# Designing an antibody against the helical face of LsrG

The target was the autoinducer 2-degrading protein LsrG from Lacipirellulaceae: MIALSVKFDVAPEHVEAFRVAVLQHAKNSLGEEGCRRFDVCIDPEDAQRFFLYEMYDDKEALEVHRAADYFTKFGDTIENWVTDKDISLWKLASATAADAV

The starting binder was an antibody Fv: VH: DVQLQESGPSLVKPSQTLSLTCSVTGDSMTSGLWSWIRKFPGNRLEYMGYVSSKGSTSYNPSLKSRISITRDTSKNQYYLDLNSVTTEDTATYYCANLSKGYWGQGTLVTVSA VL: DIVLTQSPATLSVTPGNSVSLSCRASQSILDSLHWYQQKSHESPRLLIKFANELQSGIPSRFSGSGSGTDFTLSINSVETEDFGMYFCQQRFYGPPTFGGGTKLEIK

This is the structural model for those sequences.
Amino acid sequence: MIALSVKFDVAPEHVEAFRVAVLQHAKNSLGEEGCRRFDVCIDPEDAQRFFLYEMYDDKEALEVHRAADYFTKFGDTIENWVTDKDISLWKLASATAADAV
Amino acid sequence: DVQLQESGPSLVKPSQTLSLTCSVTGDSMTSGLWSWIRKFPGNRLEYMGYVSSKGSTSYNPSLKSRISITRDTSKNQYYLDLNSVTTEDTATYYCANLSKGYWGQGTLVTVSA
Amino acid sequence: DIVLTQSPATLSVTPGNSVSLSCRASQSILDSLHWYQQKSHESPRLLIKFANELQSGIPSRFSGSGSGTDFTLSINSVETEDFGMYFCQQRFYGPPTFGGGTKLEIK
Repeated sequence: MIALSVKFDVAPEHVEAFRVAVLQHAKNSLGEEGCRRFDVCIDPEDAQRFFLYEMYDDKEALEVHRAADYFTKFGDTIENWVTDKDISLWKLASATAADAV
Repeated sequence: DVQLQESGPSLVKPSQTLSLTCSVTGDSMTSGLWSWIRKFPGNRLEYMGYVSSKGSTSYNPSLKSRISITRDTSKNQYYLDLNSVTTEDTATYYCANLSKGYWGQGTLVTVSA
Repeated sequence: DIVLTQSPATLSVTPGNSVSLSCRASQSILDSLHWYQQKSHESPRLLIKFANELQSGIPSRFSGSGSGTDFTLSINSVETEDFGMYFCQQRFYGPPTFGGGTKLEIK
């Protein structure tokens, strides 16, 4: 199981459009056989900052995710809206979840 | 033992639709991506697209208006339809599941008047 | 699309010697680089996935290395059954793409 941490800084005039696009991207991603989690979080101190927490079965599942046509369309859509992007890959040491809210 | 087998015509005329079938034995197709890949003269390989075990599809943008990949789970088969072919579509066509390491033997399709 | 450039196009080797095949990506693909062998009249065969993960049933004389943009397939002590075409493939972004191949032939 692997975890992906993605942080976006979004230009202020594009924040609402980004929010709509990233939530649709999360829905599309959760339809994937190997995507187990896709959380979209907003920095409570800065509405321009987004944090995505994603979980995939393995590196092949992540390859499937990045190969999807909606992934490339999302990338193209947000390309000029995002001012900074940071991506980190993590190996999951343990998976413990409370009941979903 | 898993086997993928391509079938369909070996000769197609320009402007027609190329239709191929992949028959799968030894796997129930309940997981993974079921793909079509072609090899042109000169050894260039092109990934064409897939249908997933859940029926979702993804296509190479270079083919997007011409390609359709479908499946029939009751027959354990999946299909390629490529519309409006030209001589540049002459290639050996493979069905494949890359993550599972499955490849068919390939079928040569020639597009010629 | 991500372009993969394989070099050399043709590599001549005497059996028993070792060789290295190069694959260079037009942008970073991390470790999402896979190596295939295709002999005459056969389907491609996966040798290595994720740059360095040797597949079950593949001889240990095959190994892979690299990350980012520069990748290498190494064959120690080439055997006569190793001659054929070798392709790299990326699955990092967009449609998977393949390199143009390296033909490994007897010297």

Antibody residues are labelled HC (heavy chain) or LC (light chain) and numbered sequentially along each chain, while unlabelled residues belong to the target. All structures and binding changes described here were computed, not observed.

The site centred on a helical stretch running from Lys59 to Thr72, with Glu33 in a loop to one side. The light chain supplied most of the charge pairing, with LC Asp31 and LC Glu53 facing Lys59, LC Lys49 facing Glu60, and LC Arg91 facing Glu63. The heavy chain touched Val64 and Glu33. Each variant was compared with the parent sequence, meaning the best design up to that point.

## The light-chain CDR3 loop

The first variant changed HC Ser31 to Ala and LC Tyr93 to Trp. The serine had only grazed Glu33, while the tyrosine lay against Phe71 and Thr72. Carrying these substitutions, the binder was predicted to interact more weakly than the parent sequence. Its position on the target could not be modelled reliably. The larger indole ring may have fitted poorly, although the alanine could also have contributed.

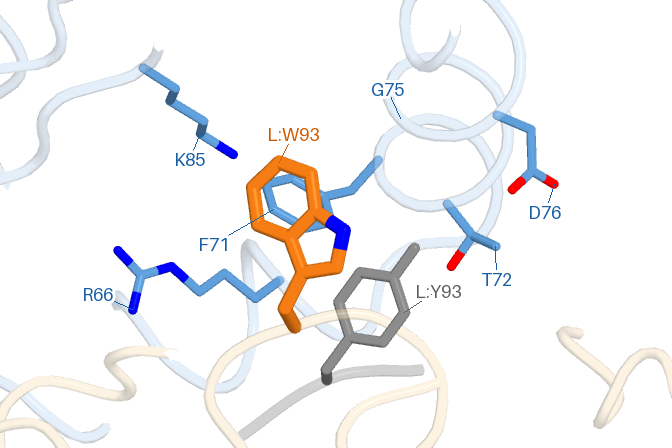
LC Tyr93 to Trp is shown near Arg66, Phe71 and Thr72, with the old side chain in gray, the new one in orange and target residues in blue. Here and below, any dashes link polar atoms that lie close in one sampled model; the discussion ignores those that don't recur across predictions.

Next, LC Arg91 was changed to Asn and LC Tyr93 to Gly. The arginine had packed against Glu63 and formed a salt bridge with it, and the tyrosine had covered Phe71 and Thr72. For this variant, the predicted affinity declined sharply. No dependable complex emerged. Asparagine is short and neutral, so it could not replace the ion pair, and glycine may have loosened the loop.

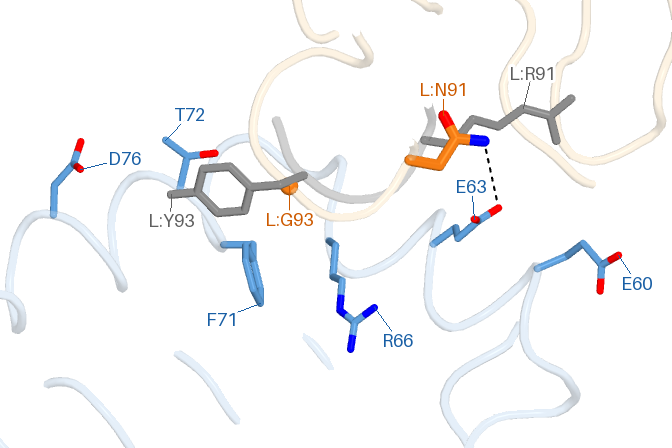
LC Arg91 to Asn and LC Tyr93 to Gly are shown with Glu60, Glu63, Phe71 and Thr72.

## The CDR2 loops and their neighbours

Three substitutions followed: HC Ser31 to Lys, HC Lys54 to Tyr and HC Ser58 to Tyr. The first two positions lay beside Glu33, with the lysine packed against it, and HC Ser58 skimmed Ala67, Ala68 and Asp69. In predicted binding, the advantage went to the parent sequence. HC Lys31 hardly reached Glu33, HC Tyr54 rested against it, and HC Tyr58 met Asp69. The loss of positive charge at HC position 54 may have mattered, but the contacts did not clearly explain the result.

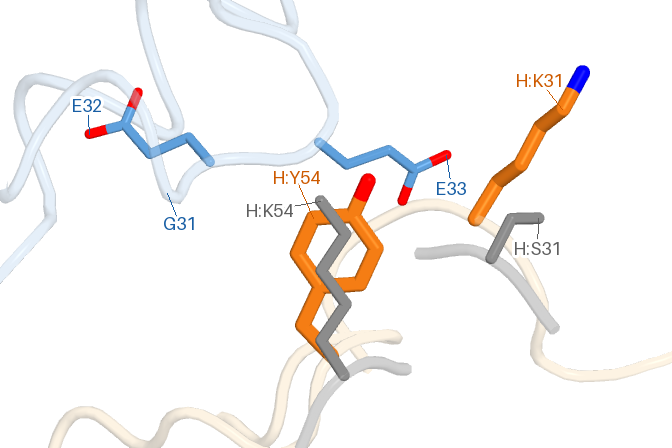
HC Lys54 to Tyr and HC Ser31 to Lys are shown beside Gly31, Glu32 and Glu33.

Another variant combined LC Lys49 to Arg, LC Phe50 to Thr and LC Phe92 to Lys. The lysine had paired with Glu60, and LC Phe50 had spanned Lys59, Glu60 and Glu63. LC Phe92 had leaned on Arg66 and hydrogen-bonded to it through its backbone. Modelled binding deteriorated greatly, and the binding geometry became uncertain. Aromatic rings can cover the hydrocarbon stems of charged side chains, and the variant probably missed this packing. The new lysine may also have repelled Arg66.

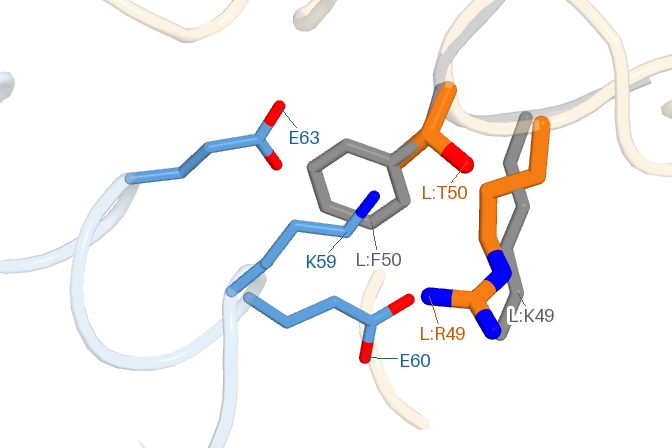
LC Phe50 to Thr and LC Lys49 to Arg are overlaid on the parent's pose beside Lys59, Glu60 and Glu63.

HC Ser53 to Thr was then tried with LC Lys49 to Pro and LC Phe50 to Asp. The serine had hydrogen-bonded to Glu33, and the light-chain pair had engaged Lys59, Glu60 and Glu63. The computed interaction was weaker than that of the parent sequence, with no well-defined arrangement of the partners. Proline could not form the salt bridge, and aspartate would have brought negative charge close to the glutamates, so either was a plausible cause.

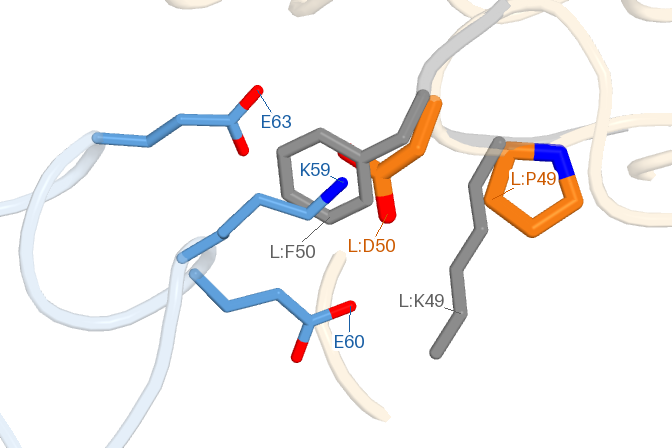
LC Phe50 to Asp and LC Lys49 to Pro are superimposed on the parent's pose with Lys59, Glu60 and Glu63.

The next variant changed HC Ser53 to Arg and HC Ser58 to Leu, replacing the hydrogen-bond partner of Glu33 and a marginal neighbour of Ala67 to Asp69. Its predicted affinity held about steady. The arginine formed a salt bridge with Glu33, and the leucine packed against Asp69. HC Ser31 moved against Glu33 and HC Tyr50 engaged Ala67, but HC Gly32 lost its backbone hydrogen bond to Glu33. The gains and losses apparently balanced, and the parent was retained.

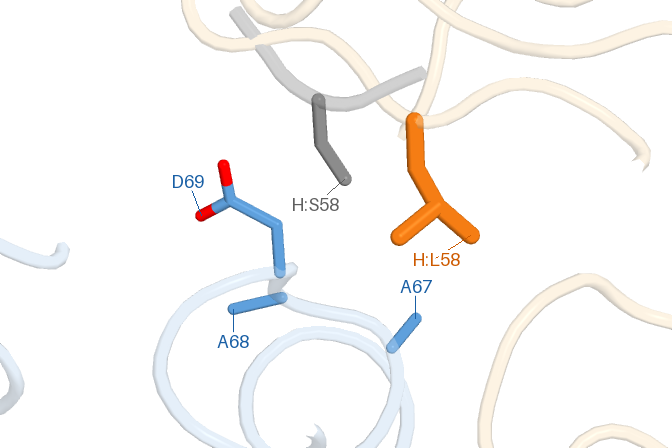
HC Ser58 to Leu is shown beside Ala67, Ala68 and Asp69.

HC Tyr50 to Thr was paired with LC Phe92 to Leu. The tyrosine had made only glancing contact with Ala68, whereas the phenylalanine lay against Arg66. The predicted comparison strongly favoured the parent sequence, and the variant could not be placed with confidence. Leucine lacks the flat aromatic face that suits an arginine. HC Tyr50 may also have supported the surrounding loops, so neither substitution could be blamed alone.

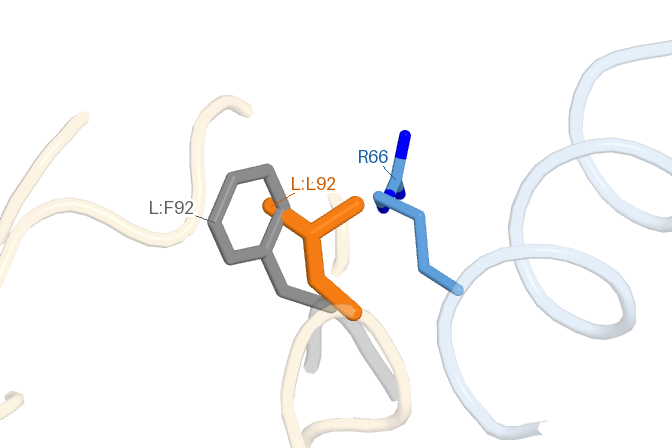
LC Phe92 to Leu is overlaid on the parent's pose next to Arg66.

## The rim of the site

LC Tyr93 to Gln came with LC Pro96 to Ala. The tyrosine had touched Phe71 and Thr72, while the proline had no persistent target contact. Predicted binding improved, and this variant became the parent sequence. Neither new side chain held a steady contact, although HC Tyr50 now packed against Ala67. The benefit may have been indirect, arising from a change in loop shape. An aromatic ring at LC position 93 was evidently dispensable in this setting.

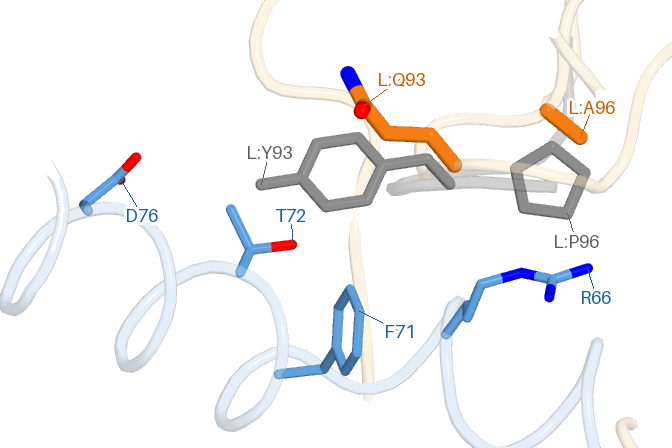
LC Tyr93 to Gln and LC Pro96 to Ala are shown with Arg66, Phe71 and Thr72.

The following variant changed HC Ser31 to Glu and LC Leu30 to Trp. The serine had brushed Glu33, and the leucine had made no lasting contact. With these substitutions, the binder formed a stronger modelled interaction than its parent, and both were carried forward. The glutamate remained marginal, but the tryptophan reached Leu4 and Ile87 on the target's strands. Burial of this hydrophobic patch was the likelier source of the gain, though it was not tested separately.

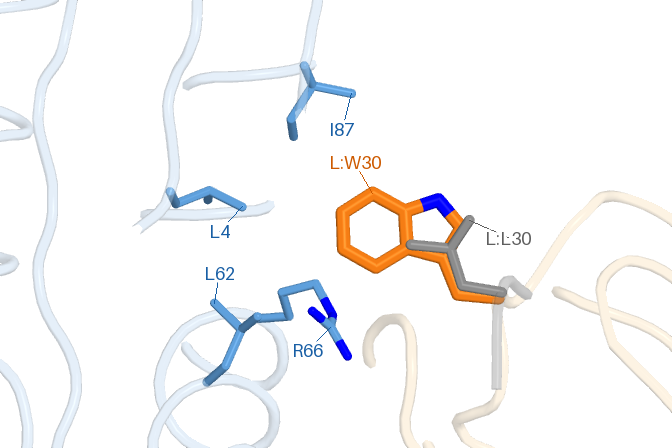
LC Leu30 to Trp is shown among Leu4, Leu62, Arg66 and Ile87.

HC Ser58 to Asn and HC Ser99 to Arg came next. In the current parent, HC Ser58 hydrogen-bonded to Asp69 and the Ala67 backbone, and HC Ser99 rested against Glu60. The expected affinity declined. Although the arginine formed salt bridges with Asp58 and Glu60, the asparagine kept only the bond to Ala67. HC Tyr50 also lost its hold on Ala67, and HC Lys54 its bond to the Gly31 backbone. The new ion pairs seemingly failed to repay these disturbances.

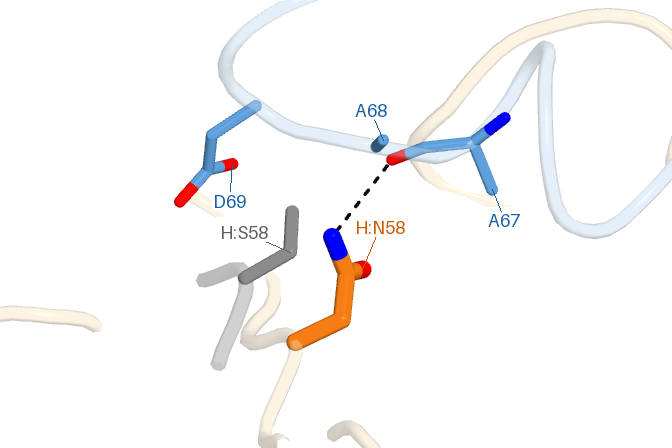
HC Ser58 to Asn is shown with Ala67, Ala68 and Asp69.

## Around Glu60, Glu63 and Asp69

LC Lys49 to Arg was revisited alongside LC Arg91 to His. The lysine had paired with Glu60, and the arginine had been bridging Glu60 and Glu63. In computed binding, the parent sequence held a large advantage. LC Arg49 preserved its salt bridge, but LC His91 merely packed against Glu63 and Ala67. The hydrogen bonds from LC Ser32 to Glu63 and from HC Ser58 to Ala67 disappeared. As with the earlier asparagine, the result suggested that LC position 91 needed a long, positively charged side chain.

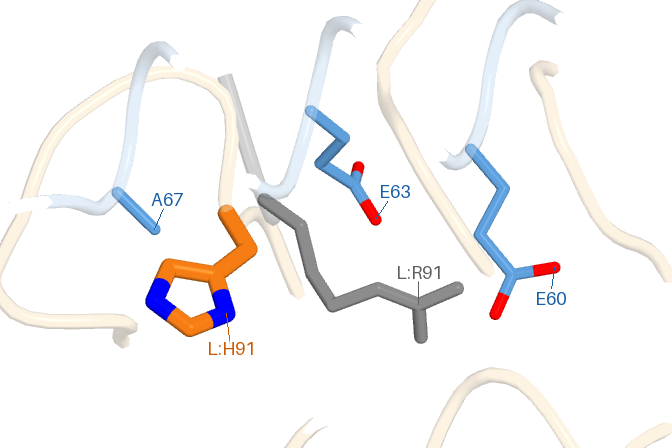
LC Arg91 to His is shown beside Glu60, Glu63 and Ala67.

A further variant combined HC Leu33 to Phe, LC Lys49 to Tyr and LC Phe50 to Glu. These positions had supplied packing against Val64, the salt bridge to Glu60 and the ring over Lys59, Glu60 and Glu63. Predicted binding deteriorated severely, leaving no trustworthy structure of the complex. Removing a positive charge and adding a negative one probably clashed with this acidic surface, and the new phenylalanine may have crowded Val64.

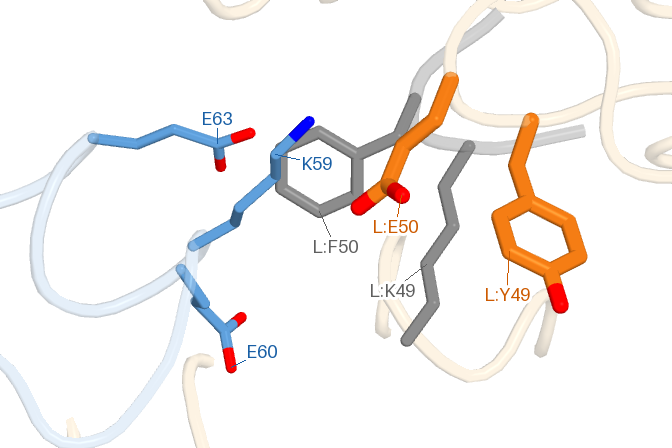
LC Phe50 to Glu and LC Lys49 to Tyr are shown with Lys59, Glu60 and Glu63.

HC Thr57 to Asp, HC Ser58 to Glu and LC Gly94 to Ser were introduced together. The threonine had grazed Asp69, the serine had bonded to Ala67 and Asp69, and the glycine had made a backbone-to-backbone hydrogen bond with Arg66. The resulting interaction was predicted to be weaker than the parent's. HC Asp57 made no stable contact, HC Glu58 packed against Asp69 and bonded to its backbone, and LC Ser94 lost the bond to Arg66. Repulsion from Asp69 and the loss of glycine's backbone freedom were both possible causes.

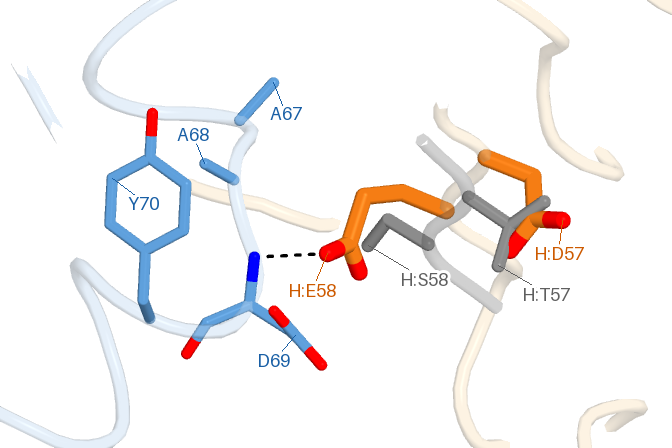
HC Ser58 to Glu and HC Thr57 to Asp are shown with Ala67, Ala68, Asp69 and Tyr70.

## Packing along the helical face

HC Ser58 to Phe was combined with LC Gln55 to Met and LC Pro95 to Leu. Only the serine had engaged the target steadily, through its bonds to Ala67 and Asp69. The predicted affinity improved, and the variant became the parent sequence. The phenylalanine packed against Ala68 and Asp69, and LC Gln93 settled against Phe71, while HC Lys54 lost its bond to Gly31 and its contact with Glu33. The new methionine and leucine stayed clear of the target. The added packing may have helped, but tyrosine and leucine at HC position 58 had brought no gain in other combinations, so the light-chain substitutions may have shared the credit.

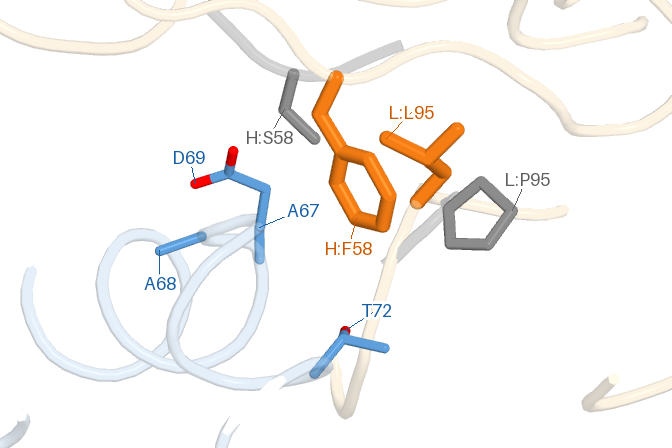
HC Ser58 to Phe and LC Pro95 to Leu are shown with Ala67, Ala68, Asp69 and Thr72.

The next combination was HC Glu31 to Arg, LC Ser32 to Leu and LC Phe50 to Asn. The glutamate by now rested against Glu33, the serine hydrogen-bonded to Glu63, and the phenylalanine covered Lys59, Glu60 and Glu63. Modelled binding favoured the parent by a wide margin. The arginine touched Glu33 without forming a salt bridge, and the new light-chain residues contacted only Lys59. HC Phe58 slipped off Ala68. Weakened contact with Glu63 probably outweighed the new packing of HC Ser99 against Glu60 and LC Gln93 against Arg66.

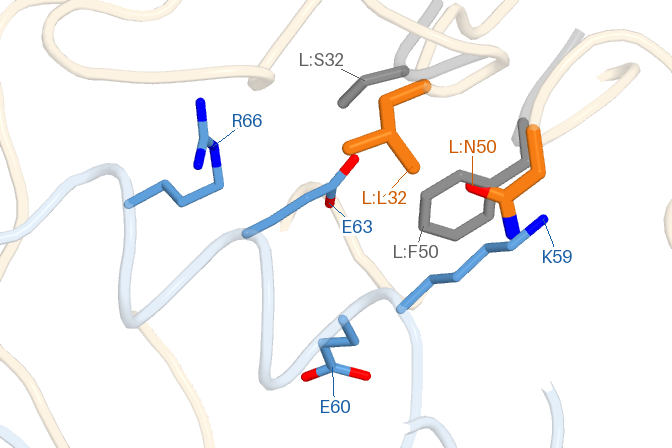
LC Phe50 to Asn and LC Ser32 to Leu are shown with Lys59, Glu60, Glu63 and Arg66.

HC Leu33 to Ile was tested with HC Tyr50 to Asp. The leucine had packed against Val64, and the tyrosine had hydrogen-bonded to the Ala67 backbone. Predicted binding deteriorated markedly, and no reliable binding mode was found. Aspartate was probably too short to reach Ala67 and added charge to an already acidic region. The different branching of isoleucine may also have spoiled the fit.

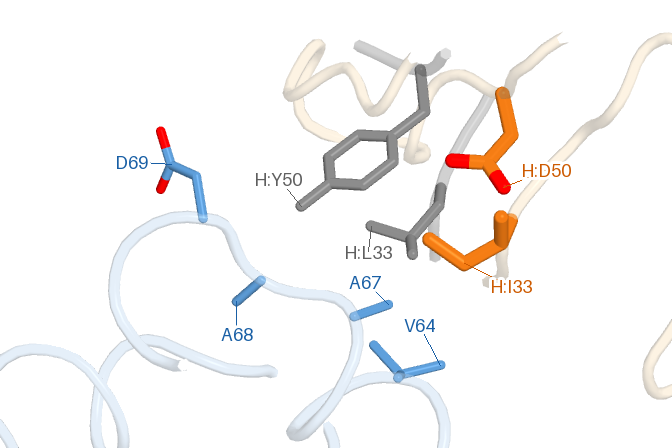
HC Leu33 to Ile and HC Tyr50 to Asp are shown with Val64, Ala67, Ala68 and Asp69.

## What LsrG asks of a binder

The best design was the variant that introduced HC Phe58: VH: DVQLQESGPSLVKPSQTLSLTCSVTGDSMTEGLWSWIRKFPGNRLEYMGYVSSKGSTFYNPSLKSRISITRDTSKNQYYLDLNSVTTEDTATYYCANLSKGYWGQGTLVTVSA VL: DIVLTQSPATLSVTPGNSVSLSCRASQSIWDSLHWYQQKSHESPRLLIKFANELMSGIPSRFSGSGSGTDFTLSINSVETEDFGMYFCQQRFQGLATFGGGTKLEIK

It differed from the start at HC Glu31, HC Phe58, LC Trp30, LC Met55, LC Gln93, LC Leu95 and LC Ala96. Its interface was modelled with confidence, and its predicted binding was far better than that of the starting antibody.

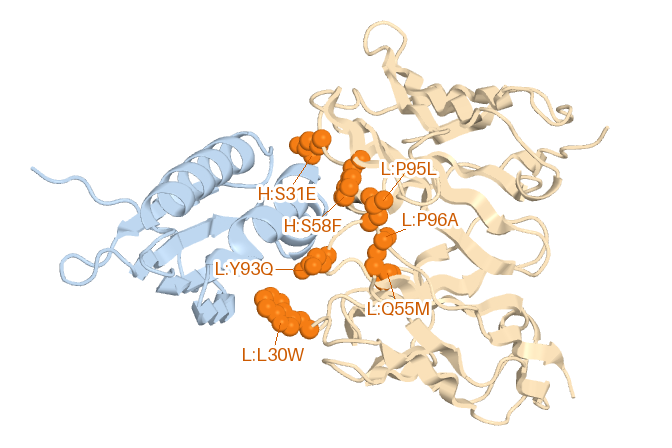
The final complex is shown with the target in pale blue, the binder in pale orange and the side chains that differ from the start as orange spheres.

Because substitutions were made in groups, the preference at any single position remained an inference. At the centre, the predictions favoured charge complementarity: LC Arg91 against Glu63, supported by hydrogen bonds from LC Ser32 and LC His34, with a positive residue at LC position 49 for Glu60 and LC Asp31 for Lys59. They also favoured aromatic rings at LC positions 50 and 92 to cover long charged side chains, and glycine at LC position 94 for the backbone bond to Arg66.

Around this centre, the favoured design placed LC Trp30 over Leu4 and Ile87, HC Leu33 against Val64, HC Tyr50 at the Ala67 backbone and HC Phe58 over Ala68 and Asp69. The predictions argued against shortening LC Arg91, removing the central aromatic rings or adding acidic residues near Glu60, Glu63 and Asp69. Variants with extra salt bridges at the rim brought no computed gain, whereas the best ones kept the charged centre intact and extended the packing around it.